Interviewer: The target is a peptidase propeptide and YPEB domain-containing protein from Rhizobiaceae: MLNRLIPLALLSAILAAAPQAHADDDHLDRLRDAVSRGEVMPLSKLQDEVRRAFPGEIIKVELDEDDDRFIYEFKVLKANGRLVEIEMDAKDGRVLDVDTDDDDD

The starting nanobody, numbered sequentially along its chain, is: EVQLVESGGGLVQPGGSLTLSCAASGSISRFVYMAWYRQAPGKKRELVAGINDTGSTYYMDSVKGRFTISRDNAKNSVYLQMNSLRAEDTAVYYCAAVTGGDTGKKYWGQGTLVTVSS

In silico complex, binder last:
């Protein structure tokens, strides 16, 4: 399947891996179909949840597909200048992952 | 500062069950997201299950129906009930928790080993 070429984490390298390639037509068609069937939650509702949890400015929103699932990735610039990245299932708004650029281990 | 401490790992036979626990200590008010990750030898760390502060849950496909994540907000703790364990579940399991707000960040535990072996 086409998902082995670019994992979701490579969306920020979009310009290099972005598709001049023919797989992108299939991806966009599946996205358009999902939107037309109402199988993607309104972006504004997902953004509201992100802002509730992480006050700040959403500086990037990407919608991509991983393992036949549409995923929103949000990048939020917090007031302290740090970033948080949130991945959400686009269908039901379920949080799939949260990363911060100042993780403690 | 926040510390996460996992417990409950060990050796178990295939088909067995374990409960992992993770408790947070330190000066925190609440986590907006808590999760379990795992890393098998030679593999990348992978998200196993997550739970947000309203109780919404996520599971990786291979553990759906076998694992259950839960949290106790009063104790700042997260749990992973693991049933029907398989050899491929053998890994070090890591707790992670994320605080919200302007100073929010992600914290990691040190890990607890789960070995599924006959």

Designer: Every structure and outcome here comes from computational prediction, not from measurement.

Interviewer: The first step is Lys106→Arg. What does the lysine touch?

Designer: From CDR3, it forms salt bridges with target Asp97 and Asp99, makes backbone hydrogen bonds with target Val98 and Thr100, and rests against Asp103. Arginine is predicted to impair binding, so the start remains our template, the best design so far. The variant has no reliable pose. Its broader charged group may fit this site poorly.

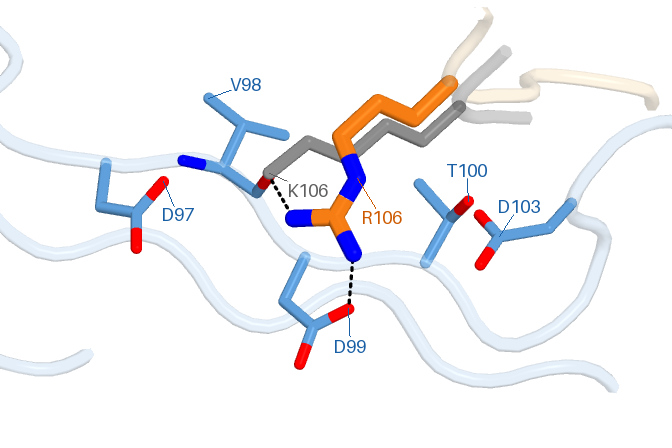
Lys106→Arg beside target Asp97, Asp99 and Asp103, with the old side chain gray, the new one orange and target residues blue. The close-ups each come from a single predicted structure, whose polar contacts are dashed; some don't hold up in repeat predictions, and the text doesn't count them.

Interviewer: What about Asp53→Asn/Val98→Leu?

Designer: Asp53 in CDR2 pairs with target Arg52, close to the like-charged Glu49. Binder Val98 in CDR3 sits against target Phe54 and Val98. The variant is a far poorer predicted binder, with no dependable placement. The missing charge, the longer hydrophobic side chain or both could be responsible.

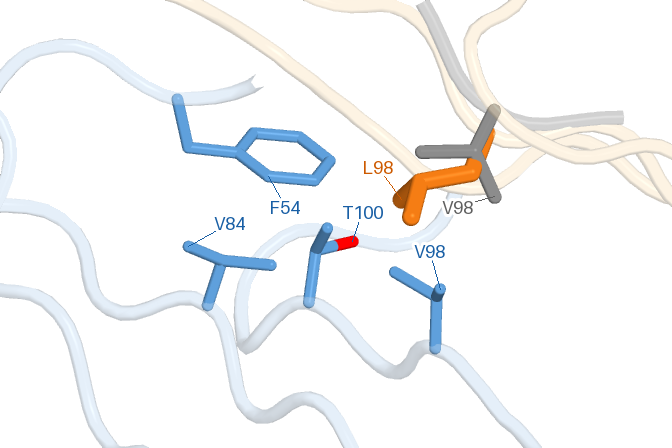
Val98→Leu laid onto the earlier pose, with target Phe54, Val84, Val98 and Thr100.

Interviewer: And Val98→Met alone?

Designer: This replaces the same valine against target Phe54 and Val98, and the variant is predicted to bind more weakly. Its contacts are uncertain, but both substitutions are consistent with a space that suits a short, branched side chain.

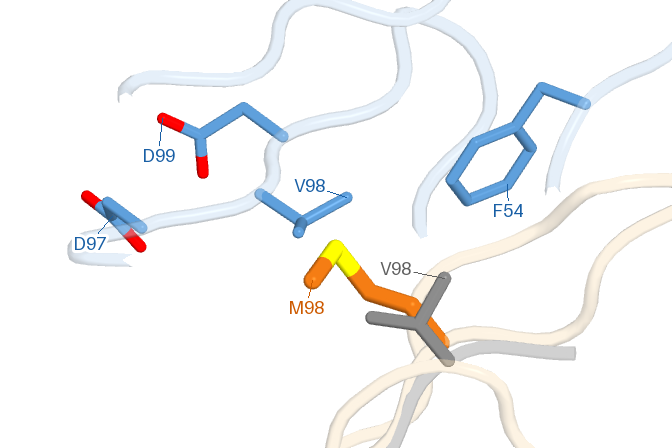
Val98→Met laid onto the earlier pose, with target Phe54, Asp97, Val98 and Asp99.

Interviewer: How does Thr54→Ser/Lys106→Arg fare?

Designer: Thr54 in CDR2 only grazes target Arg52, while Lys106 engages the target's acidic strand. The pair is predicted to be very harmful, and no clear pose emerges. The drop exceeds that with Arg106 alone, suggesting that serine adds a cost, though threonine's slight contact doesn't explain why.

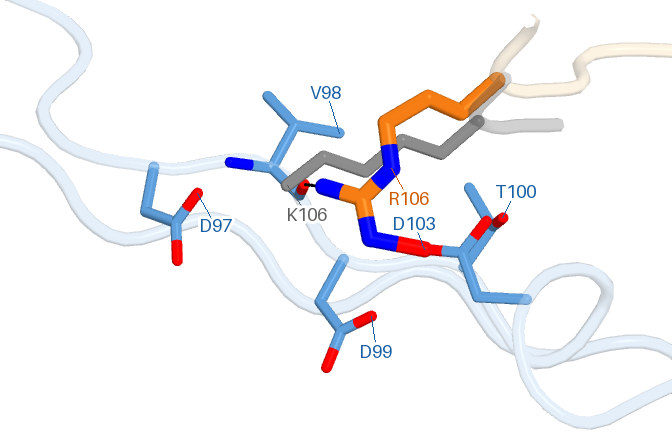
Lys106→Arg with target Asp97, Val98, Asp99, Thr100 and Asp103.

Interviewer: What happens with Tyr33→Val?

Designer: This CDR1 tyrosine lies across target Val95, Asp97 and Val98. Valine makes a poorer predicted binder, whose position on the target is uncertain. A small side chain probably cannot cover that stretch as an aromatic ring does.

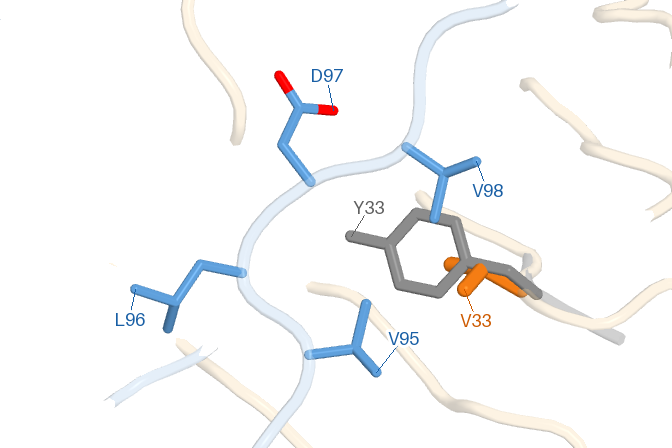
Tyr33→Val laid onto the earlier pose, with target Val95, Leu96, Asp97 and Val98.

Interviewer: And the combination Tyr33→Val/Gly104→Tyr?

Designer: Besides that ring, this replaces a CDR3 glycine that has a backbone hydrogen bond to target Lys78. Predicted binding is much weaker, a larger loss than with Val33 alone. There is no trustworthy pose, but the added tyrosine may crowd the interface or disturb a loop shape that glycine allows.

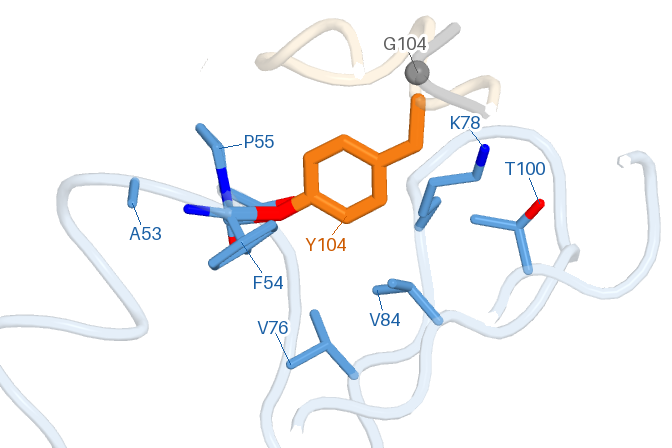
Gly104→Tyr among target Phe54, Pro55, Lys78, Val84 and Thr100.

Interviewer: What does Tyr58→Glu do?

Designer: Tyr58 in CDR2 leans on target Leu96. Glutamate is predicted to impair binding severely and leaves the pose unresolved. A likely reason is that a charged group pays heavily for shedding water beside a hydrophobic leucine.

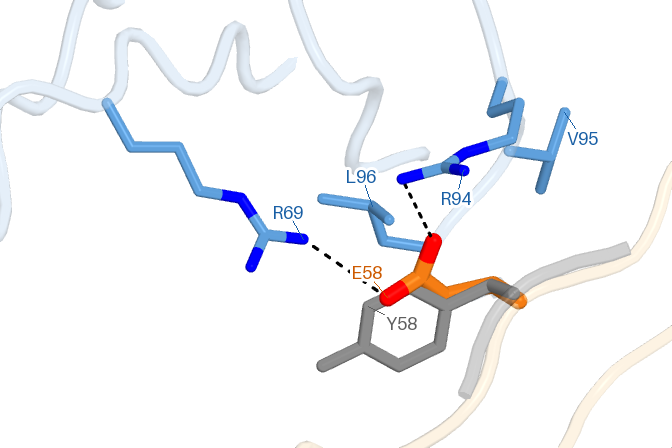
Tyr58→Glu near target Arg69, Arg94, Val95 and Leu96.

Interviewer: Next is Asp102→Gly/Gly104→Leu.

Designer: Both CDR3 residues make backbone hydrogen bonds, binder Asp102 to target Asn80 and Gly104 to target Lys78. The variant is predicted to bind far more weakly and cannot be placed reliably. Moving the flexible glycine while adding bulk could reshape the loop, but the two effects can't be separated.

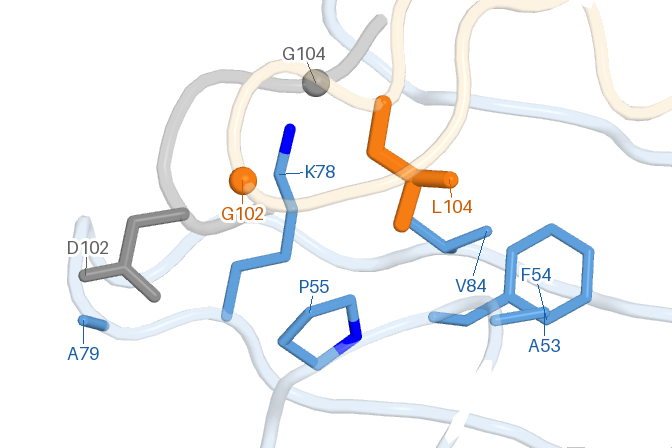
Asp102→Gly/Gly104→Leu with target Phe54, Pro55, Lys78, Ala79 and Val84.

Interviewer: How about Tyr33→Trp/Asn52→Ile?

Designer: Tyr33 covers target Val95, Asp97 and Val98, while Asn52 in CDR2 just brushes target Glu49 and Val95. This is a far better predicted binder, and it becomes the template. Trp33 keeps the tyrosine's partners, and Ile52 nestles against target Phe54 and Val95. A broader ring and a nonpolar neighbor plausibly cover this hydrophobic patch better, though neither can take sole credit.

CDR3's contacts shift too. Gly101 takes over from Gly104 in bonding to target Lys78 and releases target Ala53. Thr103 gains a backbone hydrogen bond to target Asn80, and binder Val98 loses contact with target Phe54.

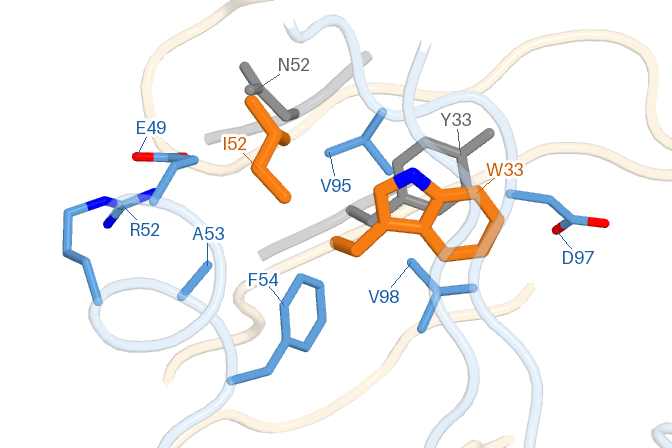
Tyr33→Trp/Asn52→Ile with target Glu49, Phe54, Val95, Asp97 and Val98.

Interviewer: On that template, what does Asp102→Pro do?

Designer: Binder Asp102 now only skims target Lys78 and Asn80. Proline is predicted to be harmful and isn't kept. It lightly touches those residues and target Ala79, while binder Lys105 gains a salt bridge to target Asp104. These contacts don't explain the loss, though proline may constrain the loop unfavorably.

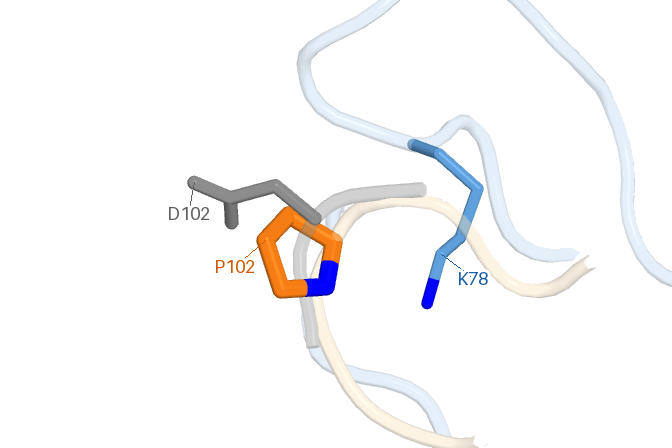
Asp102→Pro beside target Lys78.

Interviewer: And Gly104→Arg?

Designer: The glycine has only glancing contact with target Lys78, Arg82, Val84 and Thr100. Arginine is predicted to weaken binding greatly, with no convincing pose. Nearby positive charges may repel it, but variants with tyrosine or leucine here also lose, so bulk or lost backbone freedom is the likelier common cause.

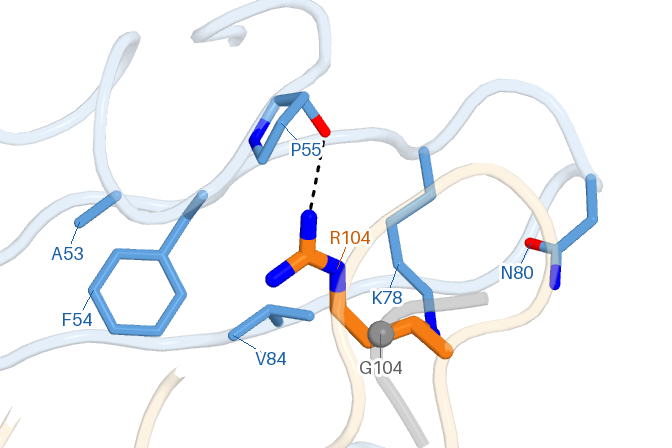
Gly104→Arg among target Phe54, Pro55, Lys78, Asn80 and Val84.

Interviewer: What comes of Lys105→Asp?

Designer: This CDR3 lysine lies against target Arg82. Reversing its charge is predicted to be harmless but no real help, so the template keeps lysine. Asp105 does form a salt bridge with Arg82. Perhaps competition from water leaves that pairing with little net benefit.

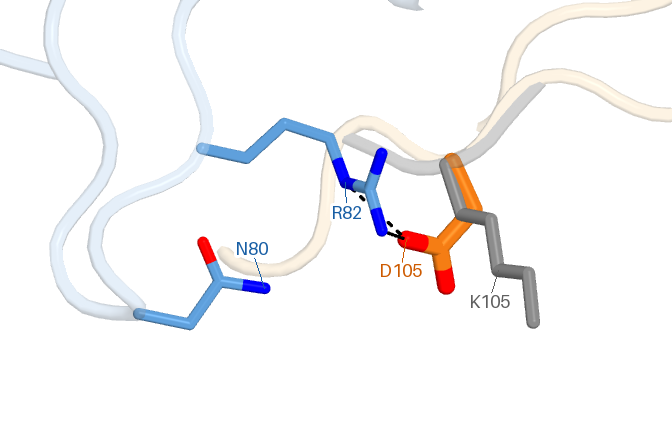
Lys105→Asp with target Asn80 and Arg82.

Interviewer: What about Ile52→Val/Thr54→Ile?

Designer: Ile52 contacts target Phe54 and Val95, and Thr54 hardly reaches target Arg52. Together the changes give a much poorer predicted binder with no settled pose. Valine may fall short of the hydrophobic patch, or the loop may need threonine's hydroxyl. This step doesn't distinguish them.

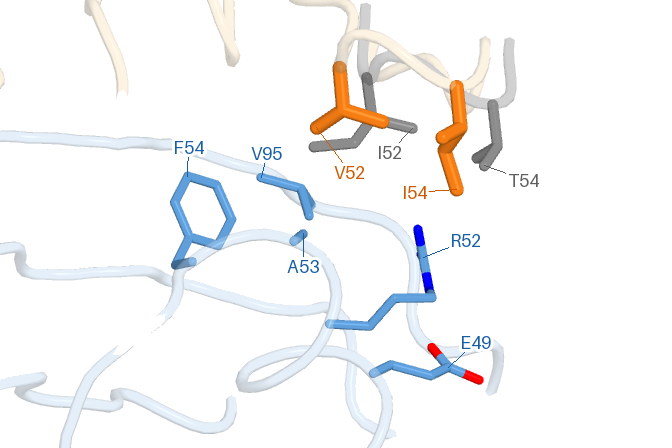
Ile52→Val/Thr54→Ile with target Glu49, Arg52, Phe54 and Val95.

Interviewer: And Thr54→Glu/Tyr58→Phe?

Designer: The threonine grazes target Arg52, and the tyrosine rests on target Leu96. This pair is predicted to impair binding sharply. The nanobody adopts a different pose, where Glu54 has no consistent partner and Phe58 meets target Ala53, Phe54 and Val95. Either change might disfavor the template's arrangement, and the new hydrophobic contacts apparently don't compensate.

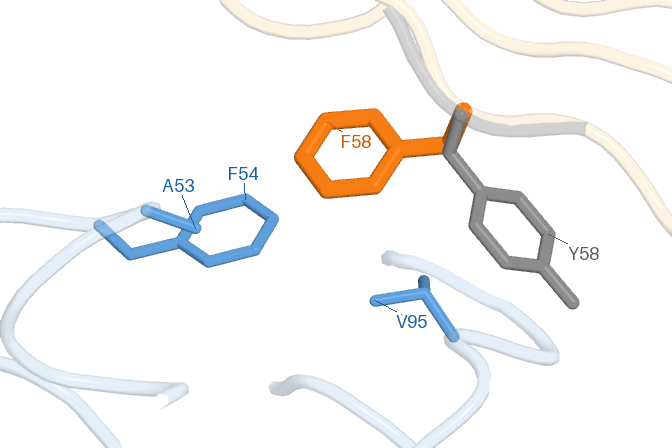
Tyr58→Phe with target Ala53, Phe54 and Val95, the old binder laid onto the new pose.

Interviewer: How does Gly101→Asp turn out?

Designer: This CDR3 glycine has a backbone hydrogen bond to target Lys78. Aspartate is predicted to be helpful and joins the template. It keeps that same bond, so the contacts don't account for the gain. It might steady the loop or complement the lysine's positive charge.

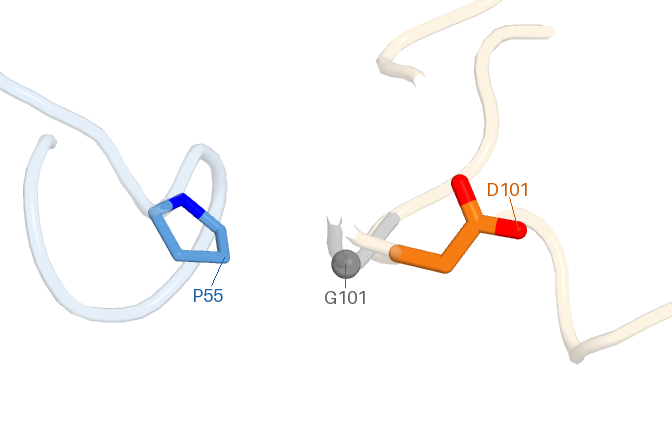
Gly101→Asp beside target Pro55.

Interviewer: What happens with Val32→Tyr/Tyr58→Ala?

Designer: Val32 in CDR1 touches target Ala53 and Phe54, while Tyr58 now lies against target Arg94 and Leu96. The variant is predicted to bind more tightly, and both changes are kept. Tyr32 retains valine's partners, reaches target Val98 and hydrogen-bonds to target Glu49. Ala58 still touches Leu96. Binder Thr57 regains a backbone hydrogen bond to target Arg94, and binder Val98 returns to target Phe54 as Ile52 leaves it.

Tyrosine plausibly suits a hydrophobic patch with a polar rim, and a ring at binder position 58 appears dispensable in this setting. Neither change is tested alone, however.

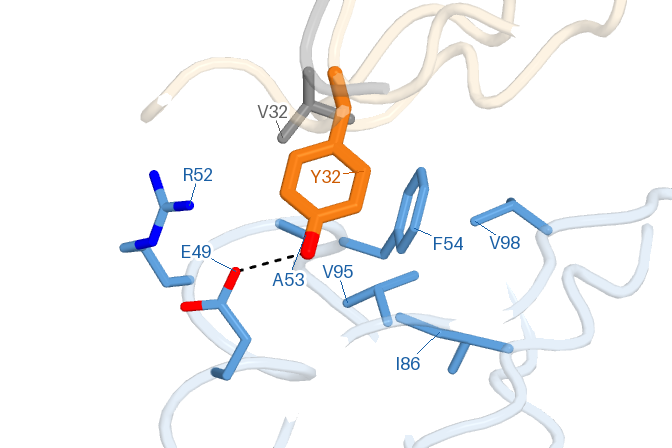
Val32→Tyr with target Glu49, Ala53, Phe54 and Val98.

Interviewer: Which design ranks highest overall?

Designer: The one carrying Val32→Tyr/Tyr33→Trp/Asn52→Ile/Tyr58→Ala/Gly101→Asp, a far better predicted binder than the start: EVQLVESGGGLVQPGGSLTLSCAASGSISRFYWMAWYRQAPGKKRELVAGIIDTGSTAYMDSVKGRFTISRDNAKNSVYLQMNSLRAEDTAVYYCAAVTGDDTGKKYWGQGTLVTVSS

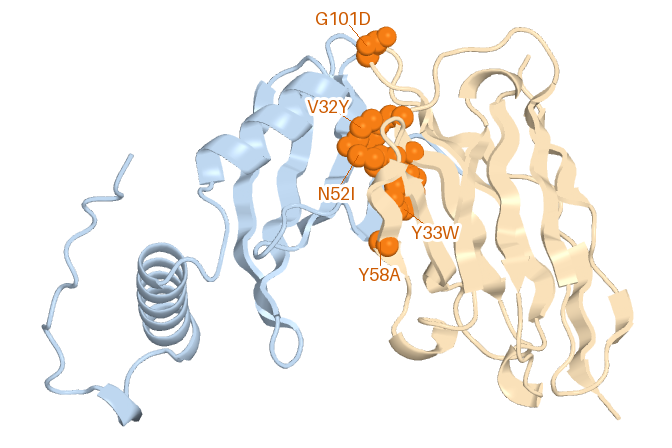
The whole final complex, with the target pale blue, the binder pale orange and side chains that differ from the start as orange spheres.

Interviewer: What does this target want from a binder?

Designer: The predictions favor broad coverage of the hydrophobic surface around target Phe54, Val95 and Val98. The binder supplies it with aromatics at 32 and 33, isoleucine at 52 and a compact valine at 98. Around that patch, binder Lys106 pairs with target Asp99, Asp53 with target Arg52, and framework Asp61 with target Arg69, while framework Tyr37 hydrogen-bonds to target Asp97. Aspartate is favored over glycine at binder position 101, whose backbone bonds to that of target Ala53 in the final model.

On the binder, the predictions argue against bulk at 104, proline at 102, valine at 33, glutamate at 58, longer side chains at 98 and even arginine at 106. Thr54 is safest left alone, though it only ever changes alongside another residue. Position 105 appears to tolerate either charge.